Mutations in a nanobody designed against Entamoeba invadens amoebiasin-1

The starting design was a nanobody (VHH) modelled against one side of putative amoebiasin-1 from Entamoeba invadens. All structures and binding effects described here were computed, and none was measured.

Target sequence: MSLTEKNNGQTIQMTFGQKQKITLNGNPTTGYSWMVIESTGVTADIDYVQDPCEPGMCGVPGTYTITLTATQRGEGQIVLAYKRAWETKAPASKFSLKLSIL

Starting nanobody: QVQLVESGGGLVQAGGSLRLSCAASGFGGIILISHWYRQAPGKEREWVAAILLSGGEPHYADSVKGRFTISRDNAKNTVYLQMNSLKPEDTAVYYCNVLVREDDSPLKLYWGQGTQVTVSS

Backbone model:
């Protein structure tokens, strides 16, 4: 099951070694990306593919897929921020999960 | 398919210089934005620098400003990272990360496999 923005701030149960996908919207053409701010008990792989589009409509947002892998049993966390890496102002968006890893 | 190959890493003494290259091949398109990231053992991957096709000044992490320079050669689909005044703290695997628009495909983000940089004191 892929988590989405609807799951922001939730507590999610995982088992050791489980992979969990998170799907978030984004548009990296101006330098924005979903970035890991903090991870505890998980690692995160971040990928992006623009959604399929009609010719001439390929300026639309696409999809970041963040794949978590549970690496440590116990209480964990992932905090993601949607920002330009070089900017110090508050991120445009945040996404977080609390994790219970069995 | 698009392939990214980083090169130019190696062992260098503190104060020395290295030039990294990230060559993109296997596609008919353009690179819209390029990043360099690095990851030291036991640490989270850290953003280092970015350069956009749309122009403007390149961007750098505070830890490398004044020492590192990112540049690009569009004819070769290659991104460079010139690293001067290297410090032991710069020791890491360096990864390029590029957003690519292929001629008839949606935008996609690609990661290279990484190149090791080791700075000895």
């Amino acid at each position: 099951m892929s988590l989405t923005e609807k799951n922001n701030g939730q507590t999610i149960q995982m088992t050791f070694g489980q992979k969990q996908k998170i799907t978030l919207n984004g548009n990296p053409t101006t330098g924005y990306s979903w970035m890991v701010i903090e991870s505890t008990g998980v690692t995160a792989d971040i990928d992006y593919v623009q959604d399929p589009c009609e010719p001439g409509m390929c300026g639309v947002p696409g999809t970041y897929t963040i794949t978590l892998t549970a690496t440590q049993r116990g209480e964990g966390q992932i905090v993601l921020a949607y920002k330009r890496a070089w900017e110090t102002k508050a991120p445009a968006s945040k996404f977080s999960l609390k994790l219970s890893i069995l | 398919q698009v392939q990214l190959v980083e090169s130019g890493g190696g062992l260098v003494q503190a104060g020395g210089s290295l030039r990294l290259s990230c060559a993109a091949s296997g596609f008919g398109g353009i690179i819209l934005i390029s990043h360099w990231y690095r990851q030291a053992p036991g640490k989270e991957r850290e953003w280092v620098a970015a350069i956009l096709l749309s122009g403007g000044e390149p961007h750098y992490a505070d830890s490398v400003k004044g020492r590192f320079t990112i540049s690009r050669d569009n004819a070769k689909n290659t991104v460079y990272l010139q690293m001067n005044s290297l410090k032991p703290e710069d020791t890491a695997v360096y990864y390029c990360n590029v957003l690519v628009r292929e001629d008839d495909s949606p935008l996609k983000l690609y990661w290279g496999q990484g190149t090791q940089v080791t700075v000895s004191s």

Residues are numbered sequentially along each chain, not by an antibody scheme, and belong to the nanobody unless marked as the target's. CDR3 ran alongside a target strand, with L107 and L109 forming backbone-to-backbone hydrogen bonds to target Q50 and Y48, while L99 rested against target P28, T29 and Y48. Framework W47 and the CDR2 residues A50, L52 and H59 gathered around W86 in a target loop. Framework E44 and W111 added hydrogen bonds to target S39 and the backbone of target I46, respectively. Each mutant was made from, and compared with, the best design so far, called the incumbent.

1. P106V/L109V changed two CDR3 residues: P106 had lain against target Q50, and L109 had both hydrogen-bonded to and leaned on target Y48. The pair was predicted to be damaging. The mutant could not be placed reliably on the target, so its contacts could not be read and neither mutation could be singled out.

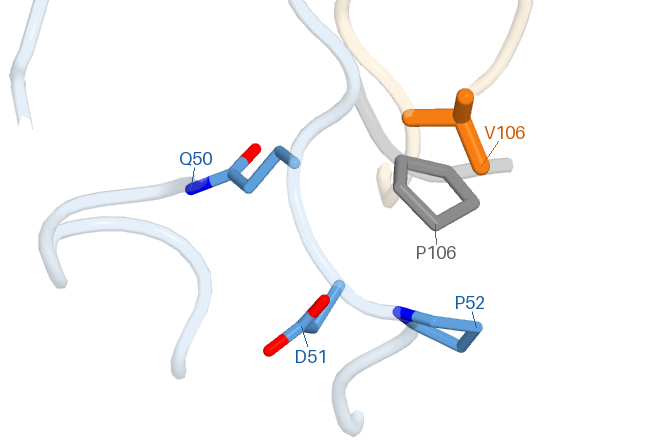
The P106V site near target Q50, D51 and P52, with the old side chain in gray, the new one in orange and target residues in blue. Each close-up shows one of several predicted models, with close polar atoms joined by dashes; the text follows the consensus of the predictions, so the two can differ.

2. L109V alone shortened the side chain lying against target Y48. This too was expected to hurt binding, although V109 kept both the backbone hydrogen bond and contact with the tyrosine. A shorter side chain, branched close to the backbone, probably covered the aromatic ring less well.

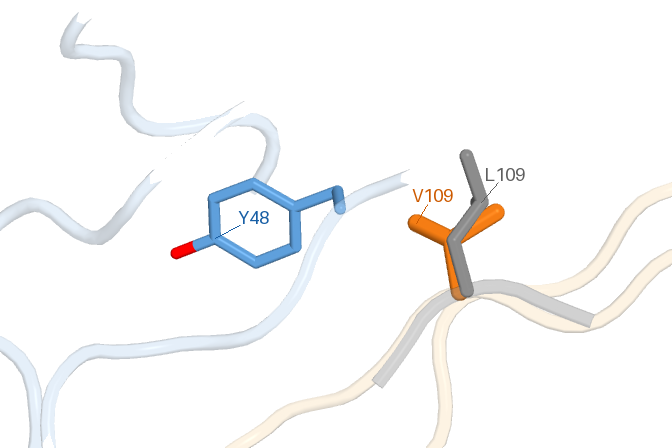
L109V beside target Y48.

3. P106V/K108D replaced the proline touching target Q50 and the lysine touching target V49. The prediction was severely damaging, and no dependable binding geometry emerged. Reversing the charge at position 108, near the target's acidic D51, may have contributed, but neither mutation was tested alone.

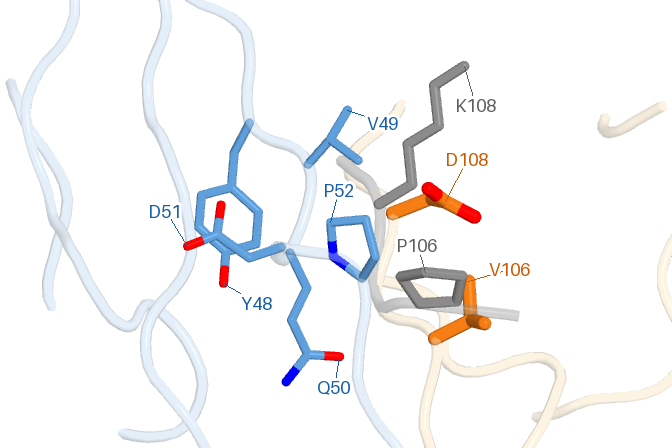
P106V/K108D laid onto the earlier design's pose, beside target residues Y48 through P52.

4. S105G removed a CDR3 side chain that had no steady contact with the target. It was predicted to be advantageous, and the mutant became the incumbent. G105 made no steady contact either, but neighboring P106 shifted from target Q50 to V49. Glycine allows backbone angles that other residues disfavor, which may have let the loop settle more comfortably.

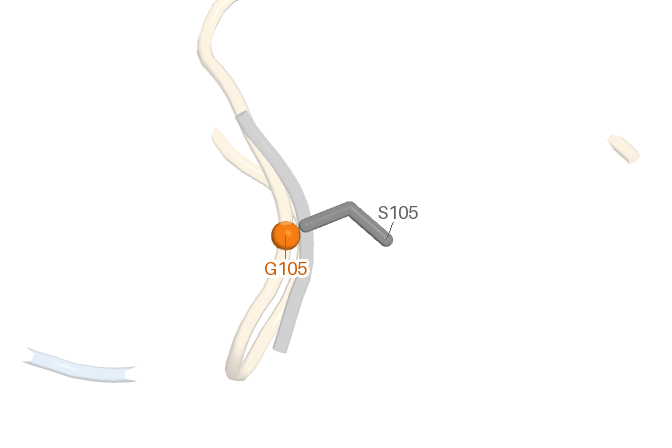
S105G, with no target residue close enough to be drawn.

5. P106H exchanged the proline, now against target V49, for an aromatic, polar ring. Binding was expected to suffer. H106 only grazed target Q50, C53 and C58, and although L107 gained contact with target T29, K108 lost its contact with target V49. Leaving that valine uncovered was a plausible cause.

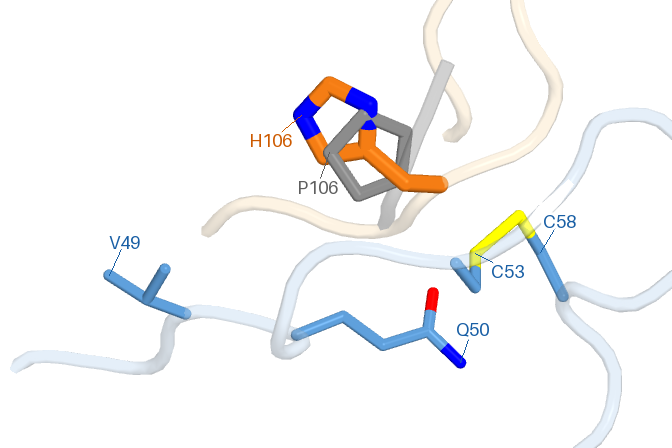
P106H with target V49, Q50, C53 and C58.

6. H59L altered one of the CDR2 residues surrounding target W86. The mutation was predicted to be highly damaging, and the complex could no longer be modelled with confidence. Histidine's flat, polar ring may have suited the tryptophan in a way that an aliphatic side chain could not.

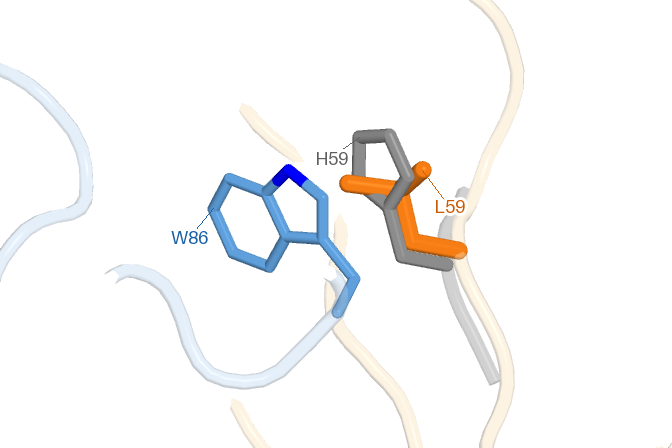
H59L next to target W86.

7. I33N/L107T made two hydrophobic positions polar. I33, in CDR1, had touched target T29, while L107 had contacted target Y48 and Q50 and hydrogen-bonded to the latter. Together the mutations were expected to help, and both were carried forward. N33 formed a hydrogen bond to the backbone of target P28, and T107 retained the bonds and contact with target Q50 while giving up Y48. Small polar groups may have suited this partly polar surface, although this mutant could not apportion the gain.

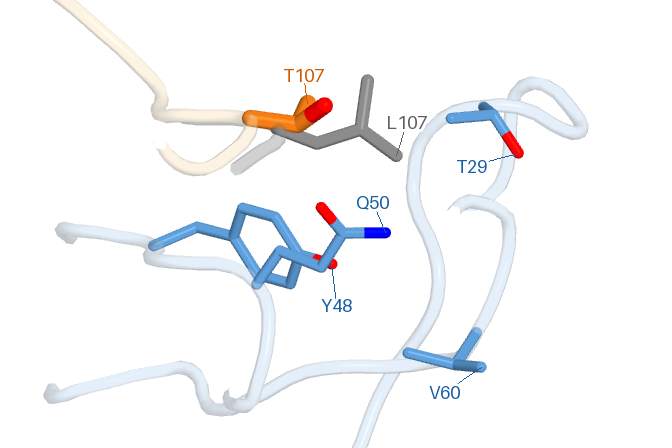
L107T among target T29, Y48, Q50 and V60.

8. P106R put a long, positively charged side chain in place of the proline against target V49. Predicted to be advantageous, it joined the incumbent. R106 touched both target V49 and P52. Meanwhile K108 lost target V49, and T107 kept only its backbone-to-backbone bond with target Q50. The long aliphatic stem probably covered the valine and proline in a way histidine had not, and nearby target D51 may have favored the charge, though no salt bridge appeared.

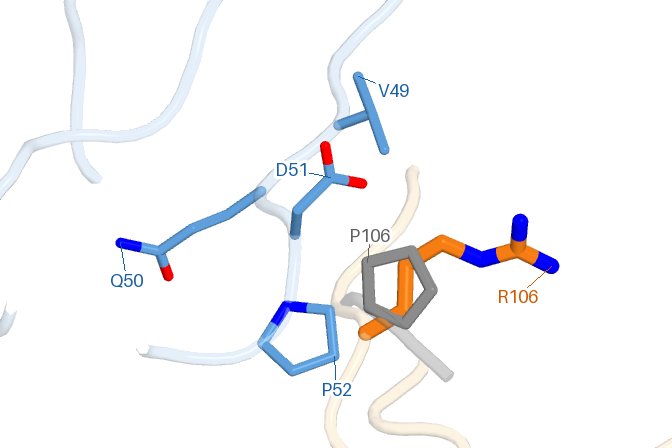
P106R alongside target V49, Q50, D51 and P52.

9. S54G/L99I combined a CDR2 mutation, at a serine that only brushed target T29, with a CDR3 mutation, at the leucine touching target P28, T29 and Y48. The combination was expected to hurt. G54 had no steady contact and I99 reached only target P28, while R106 gained a salt bridge to target D51 that did not rescue the mutant. Lost coverage at position 99 was a likely cause, but the two mutations were not separated.

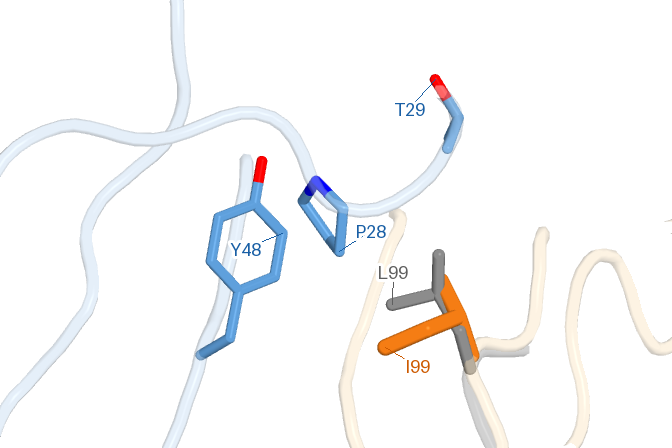
L99I facing target P28, T29 and Y48.

10. L109M placed a longer, unbranched hydrophobic side chain where leucine met target Y48. It was predicted to be tolerated, with no clear gain, so leucine stayed. M109 preserved the backbone bond and contact with target Y48 and also reached target D47 and Y64. Unlike valine, methionine was apparently long enough to stand in for leucine, but its extra reach brought no evident benefit.

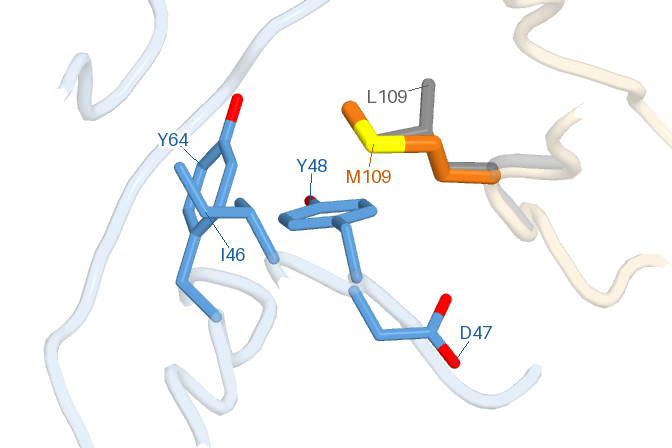
L109M with target I46, D47, Y48 and Y64.

11. T107Q lengthened the polar residue whose backbone paired with target Q50. A heavy penalty to binding was predicted. Q107 kept the pairing and added another hydrogen bond and further contact with target Q50, and E44 gained contacts with target E38 and S39. However, R106 left target V49 and P52 and bonded to the backbone of target Q50 instead. The larger side chain may have rearranged the loop at the expense of that nonpolar contact.

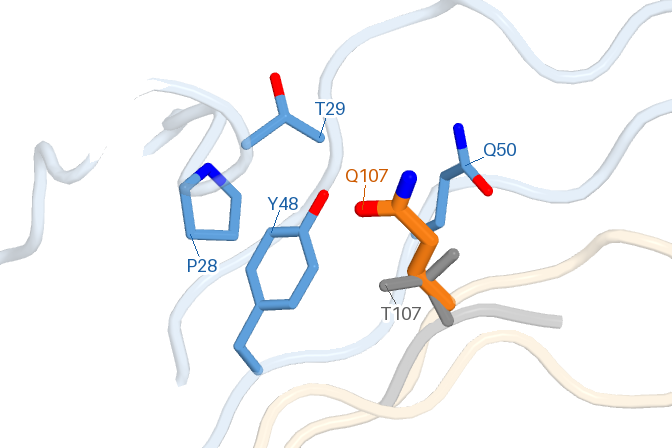
T107Q near target P28, T29, Y48 and Q50.

12. H35P replaced a CDR1 histidine that made only glancing contact with target W86. The mutation was predicted to be damaging. P35 had no steady target contact, but so small a loss explained little. Proline lacks a backbone NH and may have disturbed the nanobody strand supporting this face.

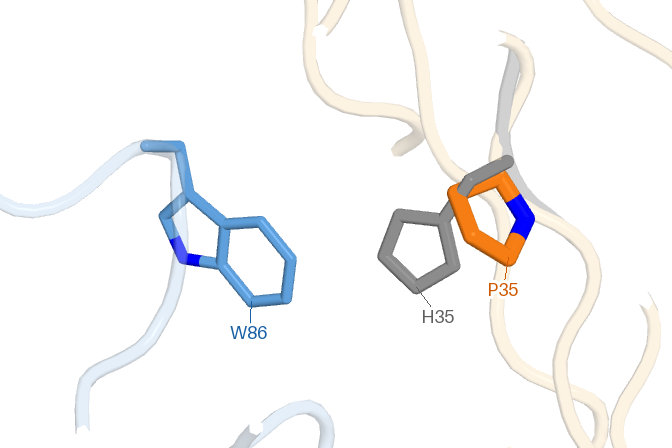
H35P near target W86.

13. L109E introduced a negative charge in place of the leucine against target Y48. It was expected to hurt greatly. E109 maintained the backbone bond and contact with the tyrosine, and N33 gained contact with target T29, but W111 lost its hydrogen bond to the backbone of target I46. A carboxylate was probably costly to shield from water here, particularly close to target D47.

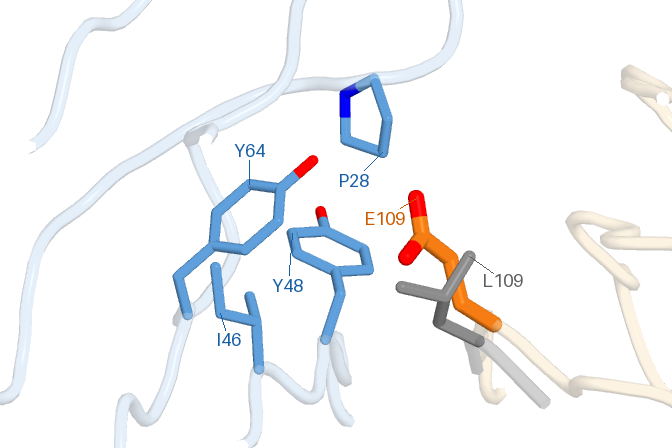
L109E with target P28, I46, Y48 and Y64.

14. L52F enlarged the CDR2 residue lying against target G31 and W86. This mutation was expected to help and was retained. F52 touched the same residues, and elsewhere E44 gained a hydrogen bond to the backbone of target S39. A broad aromatic ring plausibly fitted more closely against the tryptophan and the surface left open by the glycine.

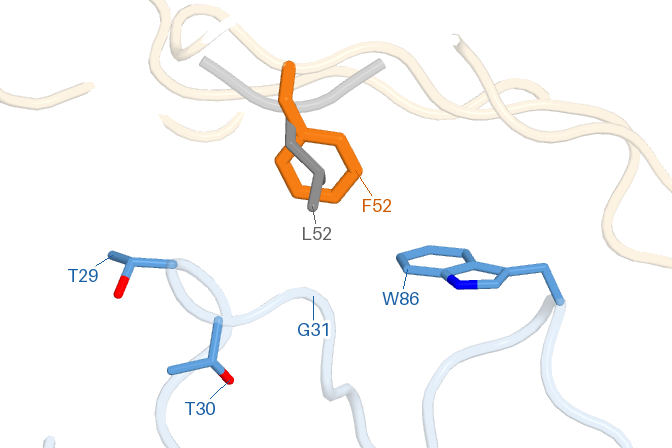
L52F beside target T29, T30, G31 and W86.

15. T107L restored the original leucine at the position paired with the backbone of target Q50. The reversion was predicted to be damaging, even though L107 kept the pairing and added contact with that glutamine. With T107Q, this suggested a preference for compact threonine, whose branching favors an extended backbone, over longer side chains of either polarity. It also implied that threonine had contributed to the gain in mutant 7.

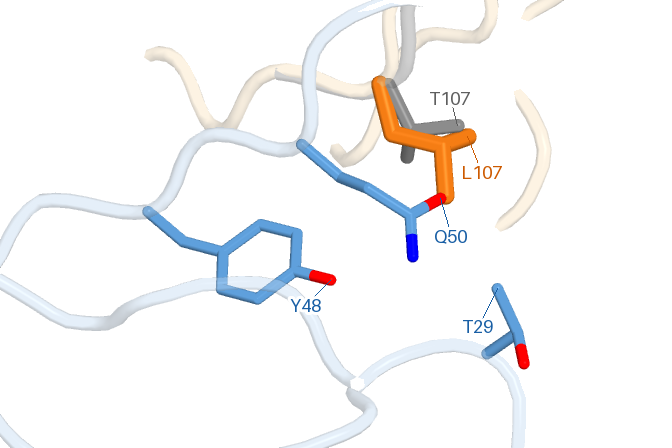
T107L near target T29, Y48 and Q50.

16. R106K exchanged the arginine covering target V49 and P52 for the other long basic residue. Predicted binding was essentially unchanged, so the mutation was tolerated but not adopted. K106 made the same contacts, suggesting that a long stem with a positive tip mattered more than arginine's particular head group.

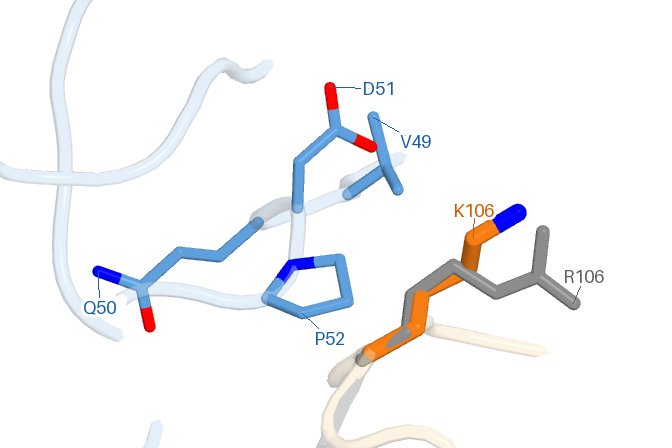
R106K alongside target V49, Q50, D51 and P52.

The best design overall was mutant 14, carrying I33N/L52F/S105G/P106R/L107T. It was predicted to bind far better than the starting design, and its interface was modelled with confidence.

Final nanobody: QVQLVESGGGLVQAGGSLRLSCAASGFGGIILNSHWYRQAPGKEREWVAAIFLSGGEPHYADSVKGRFTISRDNAKNTVYLQMNSLKPEDTAVYYCNVLVREDDGRTKLYWGQGTQVTVSS

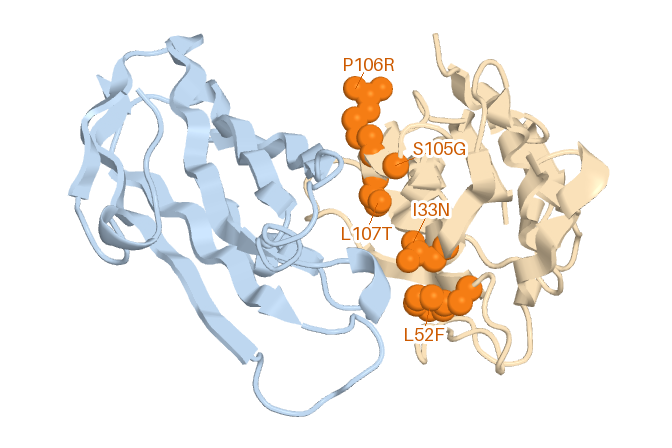
The whole final complex, with the target in pale blue, the nanobody in pale orange and side chains that differ from the start as orange spheres.

Overall, the predictions favored a binder that paired with the target strand at Y48 and Q50 and enclosed target W86. Along the strand, they favored glycine at 105, a long basic residue at 106 over target V49 and P52, compact threonine at 107, and leucine or methionine at 109 against target Y48. Around target W86, they favored phenylalanine at 52 and histidine at 59, alongside the untested W47 and A50. N33 and L99 engaged the region of target P28, though neither was varied alone, while E44 and W111 supplied flanking hydrogen bonds.

The predictions disfavored valine or glutamate at 109, glutamine or leucine at 107, histidine at 106, leucine at 59 and proline at 35. Additional contacts alone were a poor guide, since several mutants gained them with no improvement in predicted binding.